Designing an antibody Fv against a DUF402 domain-containing protein

A lysine stood in the middle of the site, on a helix of the target, a bacterial DUF402 domain-containing protein. To one side lay a hydrophobic patch and a pair of acidic residues, while farther along its own helix ran a largely basic stretch.

Target sequence: MRKPETMVIHYFRPPDRRLDIEADLLYQDDEVIVTSHILCGASKPLVIEGETVIDNGYRAVFAEYRKHWHDVAKIFRPEGTEQGFTGYYADINTPSEERDDGYWTKDLFLDLWISPDRSKIVVLDEDEFAEAIGNGWITEDEARSAKAELDRLIKRFHQGSFPPALLERFS

Starting Fv: VH: QVQLVQSGAEVKKPGASVKVSCKASGYTSTSANIHWVRQAPGQGLEWMGEIDPAFGLTNYNEKFNTRVTMTRDTSTSTVYMELSSLRSEDTAVYYCVLSYYTGTGSLKVYWGQGTTVTVSS VL: DIQLTQSPSFLSASVGDRVTITCSASTSLEDIEWYQQKPGKAPKLLIYTTSKLQSGVPSRFSGSGSGTEFTLTISSLQPEDFATYYCHQSDDFQHTFGQGTKLEIK

The two are predicted to dock like this:
Amino acid sequence: MRKPETMVIHYFRPPDRRLDIEADLLYQDDEVIVTSHILCGASKPLVIEGETVIDNGYRAVFAEYRKHWHDVAKIFRPEGTEQGFTGYYADINTPSEERDDGYWTKDLFLDLWISPDRSKIVVLDEDEFAEAIGNGWITEDEARSAKAELDRLIKRFHQGSFPPALLERFS
Amino acid sequence: QVQLVQSGAEVKKPGASVKVSCKASGYTSTSANIHWVRQAPGQGLEWMGEIDPAFGLTNYNEKFNTRVTMTRDTSTSTVYMELSSLRSEDTAVYYCVLSYYTGTGSLKVYWGQGTTVTVSS
Amino acid sequence: DIQLTQSPSFLSASVGDRVTITCSASTSLEDIEWYQQKPGKAPKLLIYTTSKLQSGVPSRFSGSGSGTEFTLTISSLQPEDFATYYCHQSDDFQHTFGQGTKLEIK
Repeated sequence: MRKPETMVIHYFRPPDRRLDIEADLLYQDDEVIVTSHILCGASKPLVIEGETVIDNGYRAVFAEYRKHWHDVAKIFRPEGTEQGFTGYYADINTPSEERDDGYWTKDLFLDLWISPDRSKIVVLDEDEFAEAIGNGWITEDEARSAKAELDRLIKRFHQGSFPPALLERFS
Repeated sequence: QVQLVQSGAEVKKPGASVKVSCKASGYTSTSANIHWVRQAPGQGLEWMGEIDPAFGLTNYNEKFNTRVTMTRDTSTSTVYMELSSLRSEDTAVYYCVLSYYTGTGSLKVYWGQGTTVTVSS
Repeated sequence: DIQLTQSPSFLSASVGDRVTITCSASTSLEDIEWYQQKPGKAPKLLIYTTSKLQSGVPSRFSGSGSGTEFTLTISSLQPEDFATYYCHQSDDFQHTFGQGTKLEIK
């Protein structure tokens, strides 16, 4: 019998945006949690070089880390389209913290997109990050951690070790 | 093209402060960092810290405790490193170093010409 | 702090020799960089991401390693290769250099 293999991810984006995501649990261990859900709540699609790569209704397979300052996802078009996989998306956030009511994370305003063939990396939302710092929505320590994580992920991408091989086990 | 130009040599007495400038221009990456690295005569390289010129975020080597301050002026594309409470062992060449990855995956690293700081009574 | 220890600290060699310099880290690293420094000059990046050769660096230079052990190899020394070599890591927010390896003419 298949039991509720779901969990709730509580996503906070300062100053006041909160999103509670009920996600299918695909895998977990002491380092990482892998989930799947249908994206919602975006005010506009992410468009890279004229192609929509993320929009409401797309499916995301996220790796959420207990000790790293990011998550990373494979993004798929809605079921029934011929080209499913559109690339990778990474959020810079606080490490996912387990509580009685699910996992909690805080968005730190930096994001990455990586092309499906892993040939391109695009840094997103740097103006939002600067705004968050200027308005005090994130602390100086949080901002420093976020920038350090961004730098680490860019370095790992060029090494060929990011996105992680773990994600390739899921579709 | 990328250029890093540092301020000129300084002679200081113990207990004083020194502020070295580095004008870094010709790059566009917001993931860029500017590091400060020093080298005492006959010694190896020592990393002092870094500043993110786009956001002003700093990360200091713990060894320098509260003696180092790094700042930036976006209007002049210049970063500064100030070292206070100078000691004779702070006599060194101080380098600013710009690093970033290109879109094609190459690491770019550019060194300033170096600024000699001499601390003597 | 992550300590980087280079071996040897000094190396005397002849033109044409094959030279290997090692860099040992106190903890596992994703990768390292190698720098060359000649007297009176700023360091020059030779190798990044452990094994990738910087543009303009001769193919006699190579890097390898993983985990805690990394090497720089010069396959056939040239007169211009006599210099001090440093490894560097930026995996941790506290960046560190190795203590340096001075390569001298025998």

All structures and binding effects described here were computed, and none was measured. Binder residues carry H: for the heavy chain or L: for the light chain, target residues have no prefix, and numbering runs sequentially along each chain. Each variant was made from the running best and compared with it.

The first replacement, H:A54R in CDR-H2, raised predicted binding. The alanine had made no lasting contact, whereas the arginine lay against Glu126 and formed salt bridges with it and Asp127. A long, positive side chain apparently suited this acidic edge, and the variant became the running best.

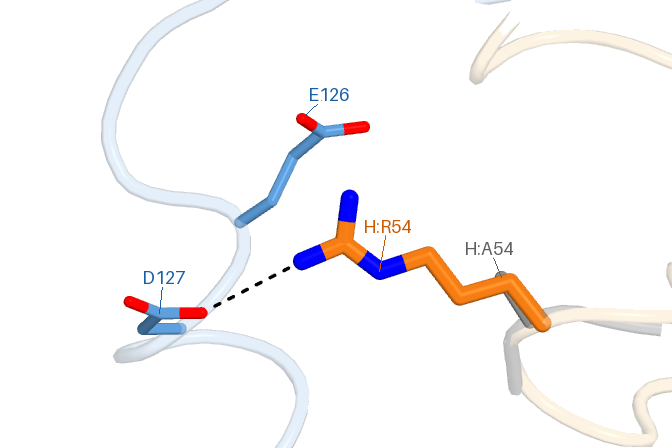
H:A54R beside Glu126 and Asp127, with the old side chain gray, the new one orange and target residues blue. Only one of the repeated predictions is pictured each time, with dashes for its possible hydrogen bonds; only those that persist from model to model count as bonds in the text.

L:E30K in CDR-L1 made predicted binding no different. The glutamate's salt bridge to Arg156 gave way to lysine packing against Arg156 and Gln159. The new contacts may have offset the lost charge pair, and the replacement was not kept.

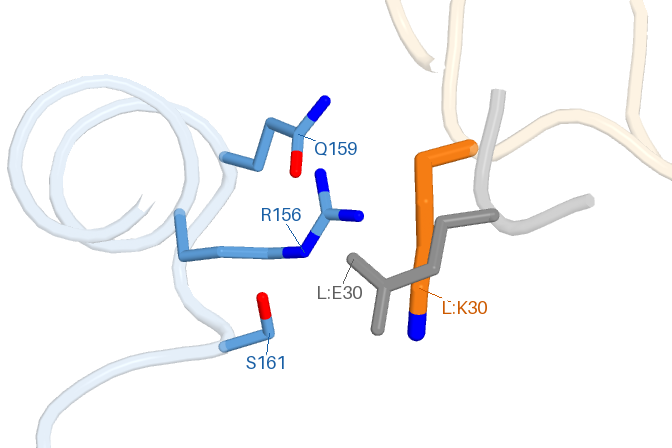
L:E30K with Arg156, Gln159 and Ser161.

With H:D52Q in CDR-H2 and L:F93E in CDR-L3, the binder was expected to bind less avidly. H:Gln52 still touched Lys147 but lacked the salt bridge, and L:Glu93 only grazed Ala148, where the phenylalanine had rested. H:Asn33 also lost its hydrogen bonds to Lys147 and Asp151, and H:Arg54 its bridge to Glu126. Either replacement could have been responsible, and both were dropped.

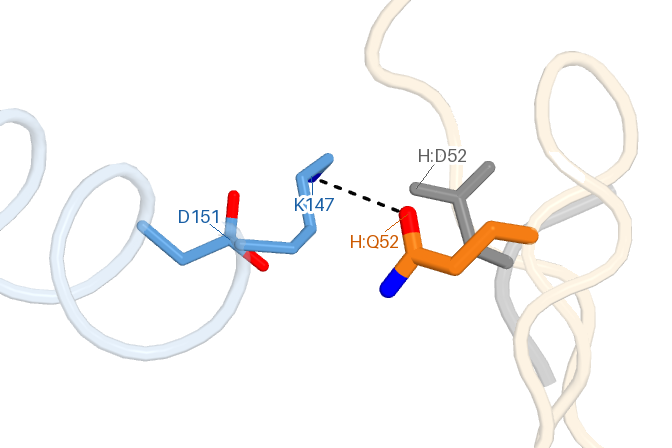
H:D52Q with Lys147 and Asp151.

H:L57W in CDR-H2 rendered the modelled binder far less sticky toward the target. The leucine had nestled among Phe129, Ile133, Ala143 and Lys147, while the tryptophan could not be placed reliably. Its double ring was perhaps too bulky for this patch, and leucine stayed.

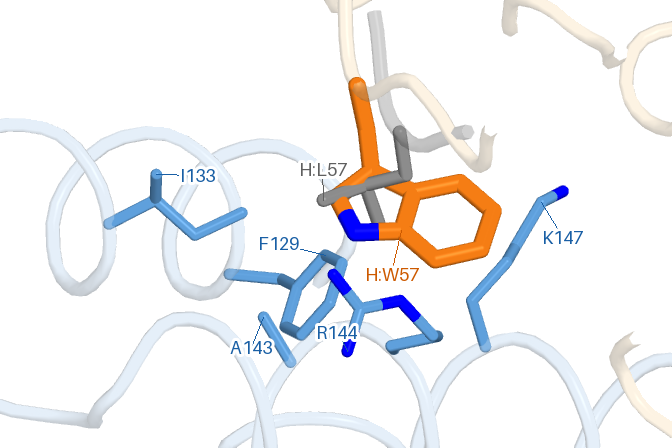
H:L57W with Phe129, Ile133, Ala143, Arg144 and Lys147.

L:D91Q in CDR-L3 against the running best was a predicted tie. The glutamine gave up the aspartate's salt bridge to Lys155 and found no stable partner, but L:Asp31 gained a bridge to the same lysine. That handover may have covered the loss. The running best stood.

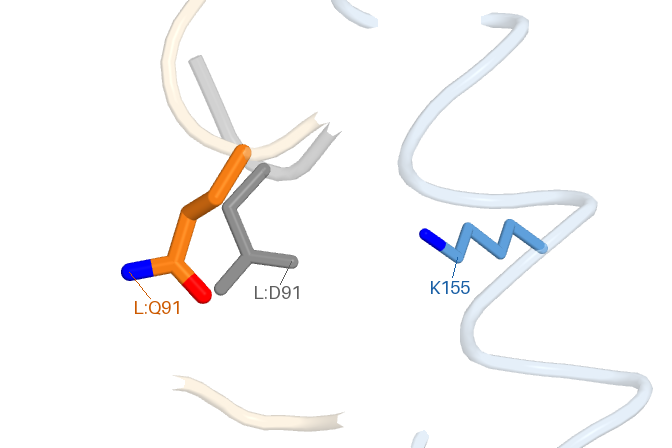
L:D91Q with Lys155.

The bottom line on H:R54V was poorer predicted binding. Valine, short and uncharged, made no sustained contact, so the bridges to Glu126 and Asp127 disappeared. Like the original alanine, it suggested that this position rewarded reach and positive charge, and arginine was retained.

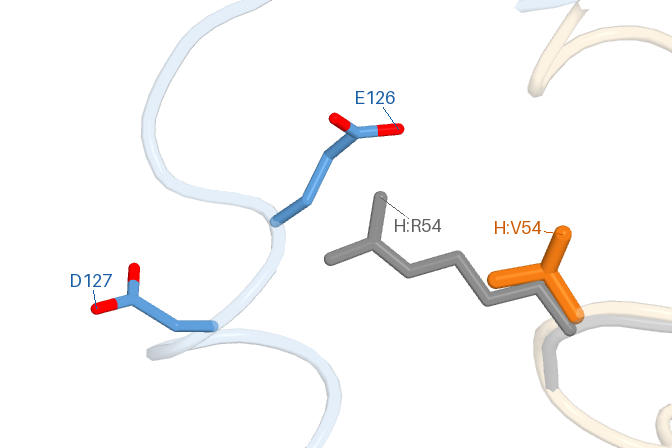
H:R54V with Glu126 and Asp127.

Next, H:L57I together with L:D31Y in CDR-L1 raised predicted binding. The isoleucine kept Phe129, Ile133 and Ala143 as neighbours and exchanged Lys147 for Arg144. The tyrosine traded a hydrogen bond to Gln159 for packing against Lys155 and Gln159, whose long side chains offer a ring some nonpolar surface. Nearby, L:Thr49 gained contact with Lys155 and a hydrogen bond to Gln159, although H:Asn33 lost its bond to Lys147. Neither replacement could be credited alone, and both entered the running best.

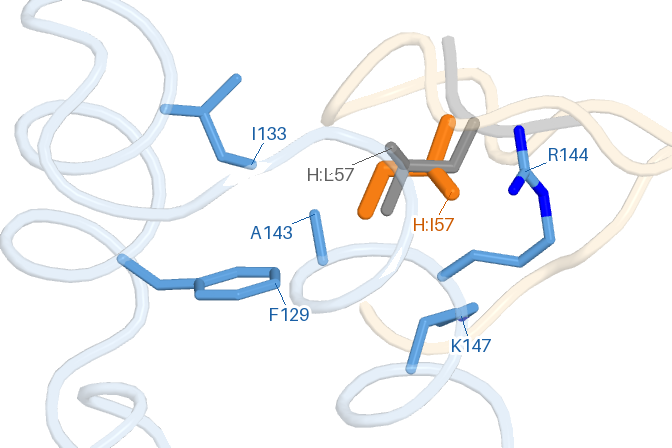
H:L57I with Phe129, Ile133, Ala143, Arg144 and Lys147.

L:F93Y made computed binding weaker. Phenylalanine had by now been lying against Arg144, Ser145 and Ala148, and tyrosine kept only Ala148. H:Ile57 also lost contact with Ile133, H:Asn59 with Arg144, and L:Glu30 its packing against Arg156. The added hydroxyl may have nudged the wider interface out of place, and it was not adopted.

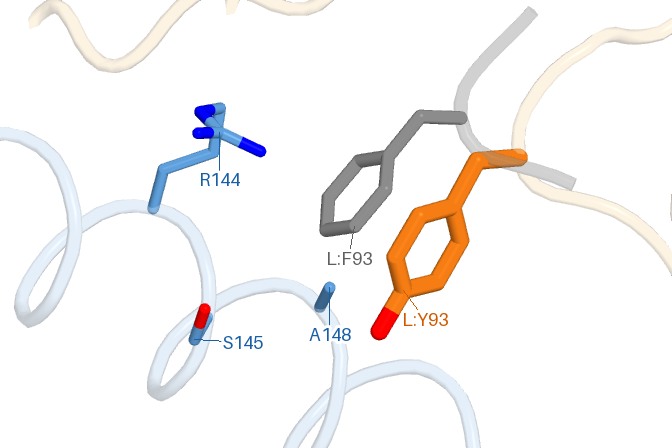
L:F93Y with Arg144, Ser145 and Ala148.

With H:N59W in CDR-H2 and L:T49W in CDR-L2, the binder was predicted to hold the target less avidly. H:Trp59 kept Arg144 and added Lys147. L:Trp49 rested on His158 and Gln159 but gave up the threonine's Lys155 contact and hydrogen bond to Gln159. Other binder residues lost packing against Ile133, Arg144 and Arg156, so the large rings may have disturbed more than they added. Both were discarded.

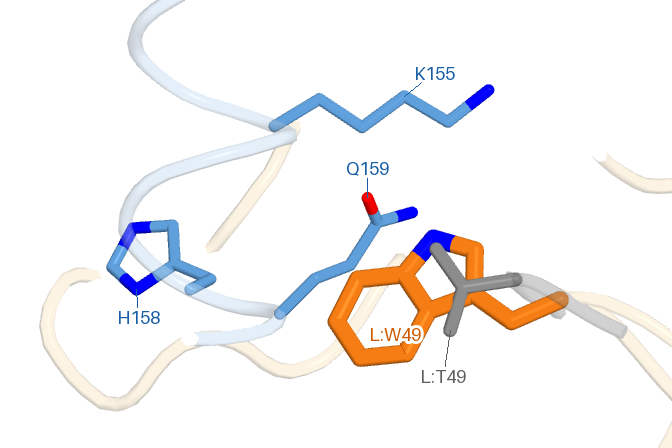
L:T49W with Lys155, His158 and Gln159.

H:D52S rendered the modelled binder stickier. The aspartate had formed a salt bridge with Lys147, which the serine scarcely reached. However, H:Asn33 recovered its hydrogen bond to that lysine and H:Phe55 settled against it, while H:Arg54 let go of Glu126. Burying a charge costs it its surrounding water, so Lys147 may have been better served by these neutral partners. Serine was carried forward.

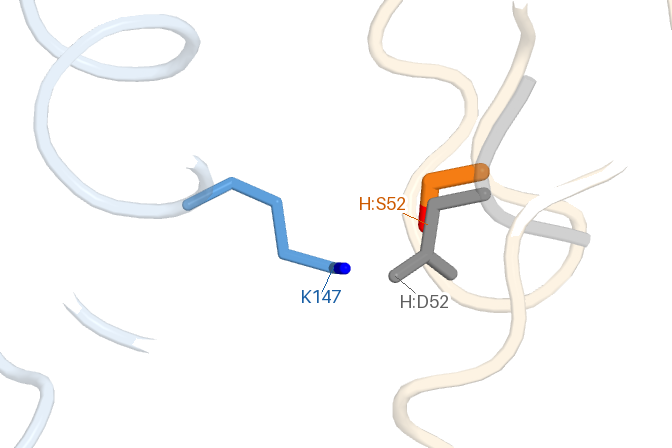
H:D52S with Lys147.

When H:G103S in CDR-H3 and L:E30N were set against the running best, the predicted advantage went to the running best. Glycine and serine alike only brushed His158. L:Asn30 lost the glutamate's packing and salt bridge with Arg156, and L:Thr49 lost its Lys155 contact and its bond to Gln159. The light-chain losses offered a plausible explanation, though the replacements were not separated, and neither was kept.

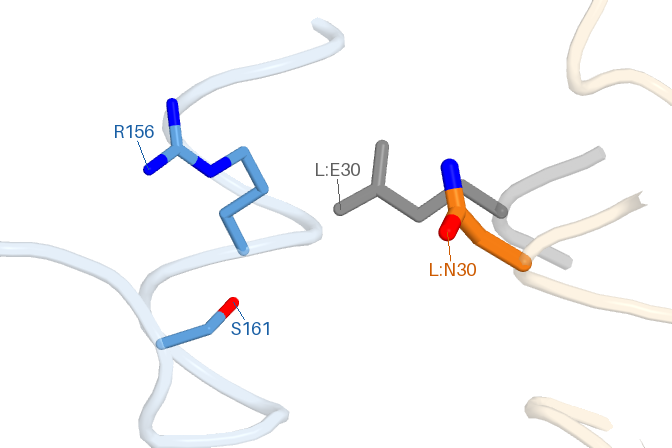
L:E30N with Arg156 and Ser161.

The verdict on H:F55L in CDR-H2 with L:Y31N was poorer predicted binding. H:Leu55 retained Phe129, Ala130 and Lys147 but no longer reached Glu126. L:Asn31 hydrogen-bonded to Gln159 but left Lys155, and H:Glu50 came close to the similarly charged Asp151. The loss of broad aromatic surface at either position may have mattered, and both rings stayed.

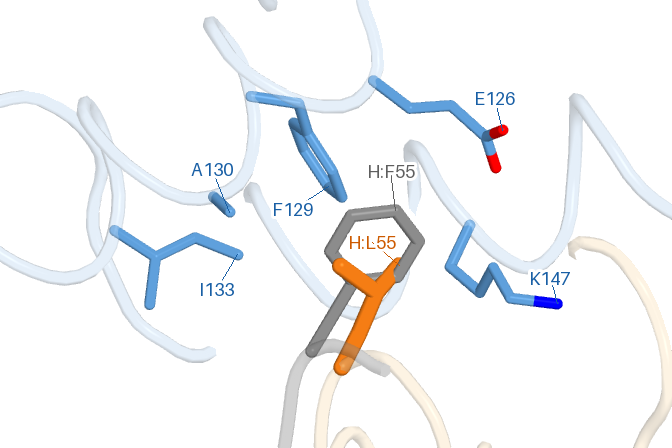
H:F55L with Glu126, Phe129, Ala130, Ile133 and Lys147.

H:N33L in CDR-H1 lowered predicted binding sharply. The asparagine had hydrogen-bonded to both Lys147 and Asp151. Leucine, similar in size but without polar side-chain atoms, hardly met either, and H:Tyr101 slipped off Ile154. This pointed to the amide's hydrogen bonds as an anchor of the interface, and asparagine remained.

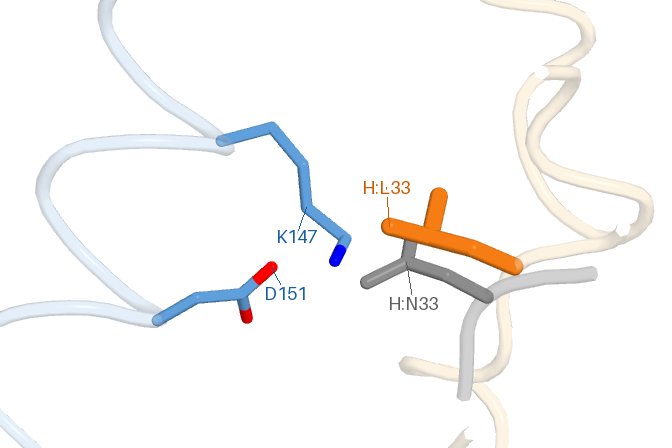
H:N33L with Lys147 and Asp151.

L:D91S made predicted binding weaker. The direct contacts explained little, since the aspartate now only skimmed Arg152 and the serine only skimmed Lys155. The cost may have been indirect, as packing was lost between H:Asn59 and Arg144, L:Glu30 and Arg156, and L:Tyr31 and Lys155. Aspartate was kept.

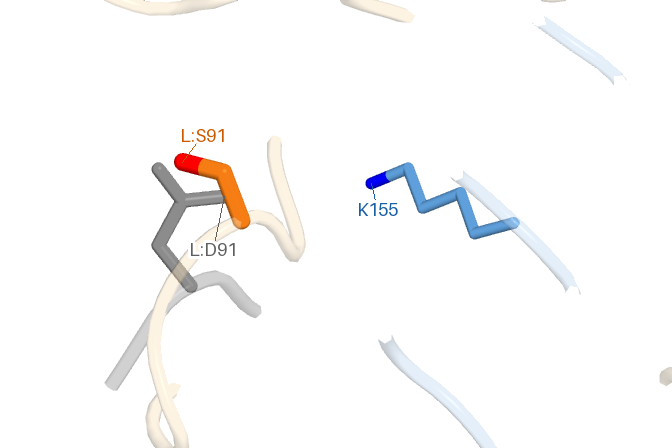
L:D91S with Lys155.

With H:I57L and L:F93L, the binder was expected to bind much as before. H:Leu57 lost Phe129 and Ile133 while keeping Ala143, Arg144 and Lys147, and L:Leu93 lost Ala148 while keeping Arg144. The contacts did not reveal why the thinner packing was tolerated, and the running best was unchanged.

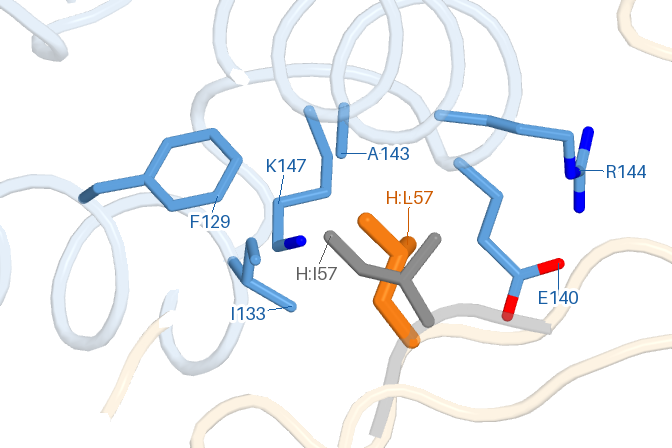
H:I57L with Phe129, Ile133, Ala143, Arg144 and Lys147.

H:S31T in CDR-H1, paired with L:F93L, rendered the modelled binder stickier. H:Thr31 made the same backbone hydrogen bond to Lys147 as the serine had, and L:Leu93 again held Arg144 without Ala148, so the contacts left the gain unexplained. The branched threonine might have steadied its loop, but neither replacement was tested alone. Both joined the running best.

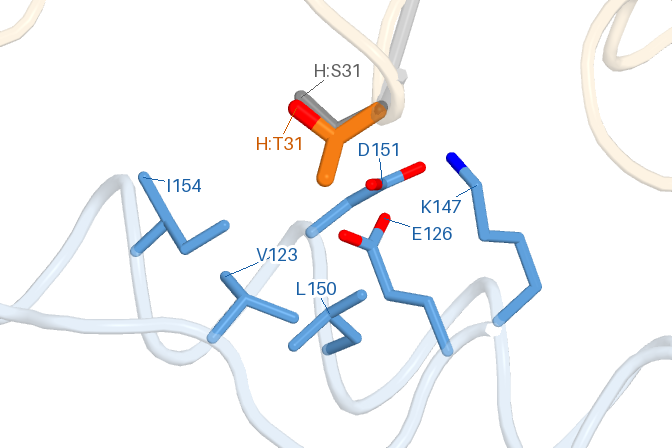
H:S31T with Val123, Glu126, Lys147, Leu150, Asp151 and Ile154.

H:A32E in CDR-H1 with H:S52W came out level with the running best in predicted binding. H:Glu32, like the alanine, hardly reached Lys147. H:Trp52 extended to Leu110, Phe129 and Lys147, but H:Thr30 lost its hydrogen bond to Glu126, H:Arg54 its bridge to Asp127, and H:Phe55 its contact with Lys147. Gains and losses seemingly cancelled, suggesting that smallness was not essential at H:52. Neither replacement was kept.

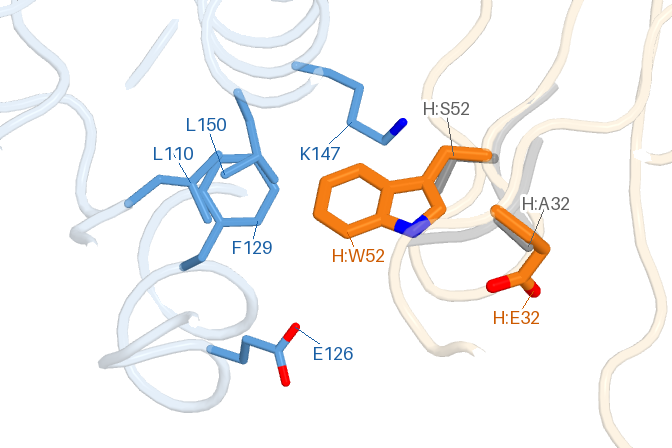
H:S52W and H:A32E with Leu110, Glu126, Phe129, Lys147 and Leu150.

The best design overall carried H:S31T, H:D52S, H:A54R, H:L57I, L:D31Y and L:F93L. It was predicted to bind far better than the starting Fv, and its interface was modelled with confidence.

Final Fv: VH: QVQLVQSGAEVKKPGASVKVSCKASGYTSTTANIHWVRQAPGQGLEWMGEISPRFGITNYNEKFNTRVTMTRDTSTSTVYMELSSLRSEDTAVYYCVLSYYTGTGSLKVYWGQGTTVTVSS VL: DIQLTQSPSFLSASVGDRVTITCSASTSLEYIEWYQQKPGKAPKLLIYTTSKLQSGVPSRFSGSGSGTEFTLTISSLQPEDFATYYCHQSDDLQHTFGQGTKLEIK

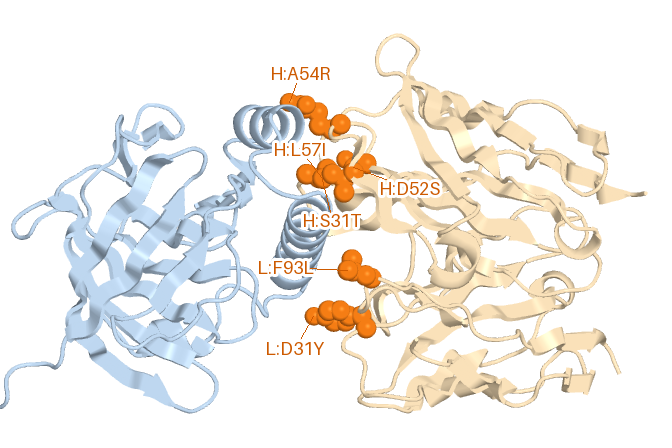
The whole final complex, with the target pale blue, the binder pale orange and side chains that differ from the start as orange spheres.

At the centre of this site, the predictions favored an asparagine at H:33 to hydrogen-bond with Lys147 and Asp151, and serine over aspartate at H:52. They favored arginine at H:54 for the acidic edge, and a medium-sized aliphatic residue at H:57, beside H:Phe55, for the patch around Phe129 and Ile133. Along Lys155, Arg156 and Gln159, the preferred designs combined an acidic L:Glu30, an aromatic L:Tyr31 and a small, polar L:Thr49. Support for those three, as for H:Phe55, H:Thr31 and L:Leu93, came from paired replacements, and lysine did about as well at L:30.

The predictions weighed most heavily against leucine at H:33 and tryptophan at H:57. They also disfavored a short nonpolar residue at H:54, serine at L:91, tyrosine in place of a wholly nonpolar side chain at L:93, and tryptophans at H:59 and L:49 together. An individual salt bridge or extra packing did not guarantee better predicted binding, and its worth appeared to depend on what happened to the neighbouring contacts.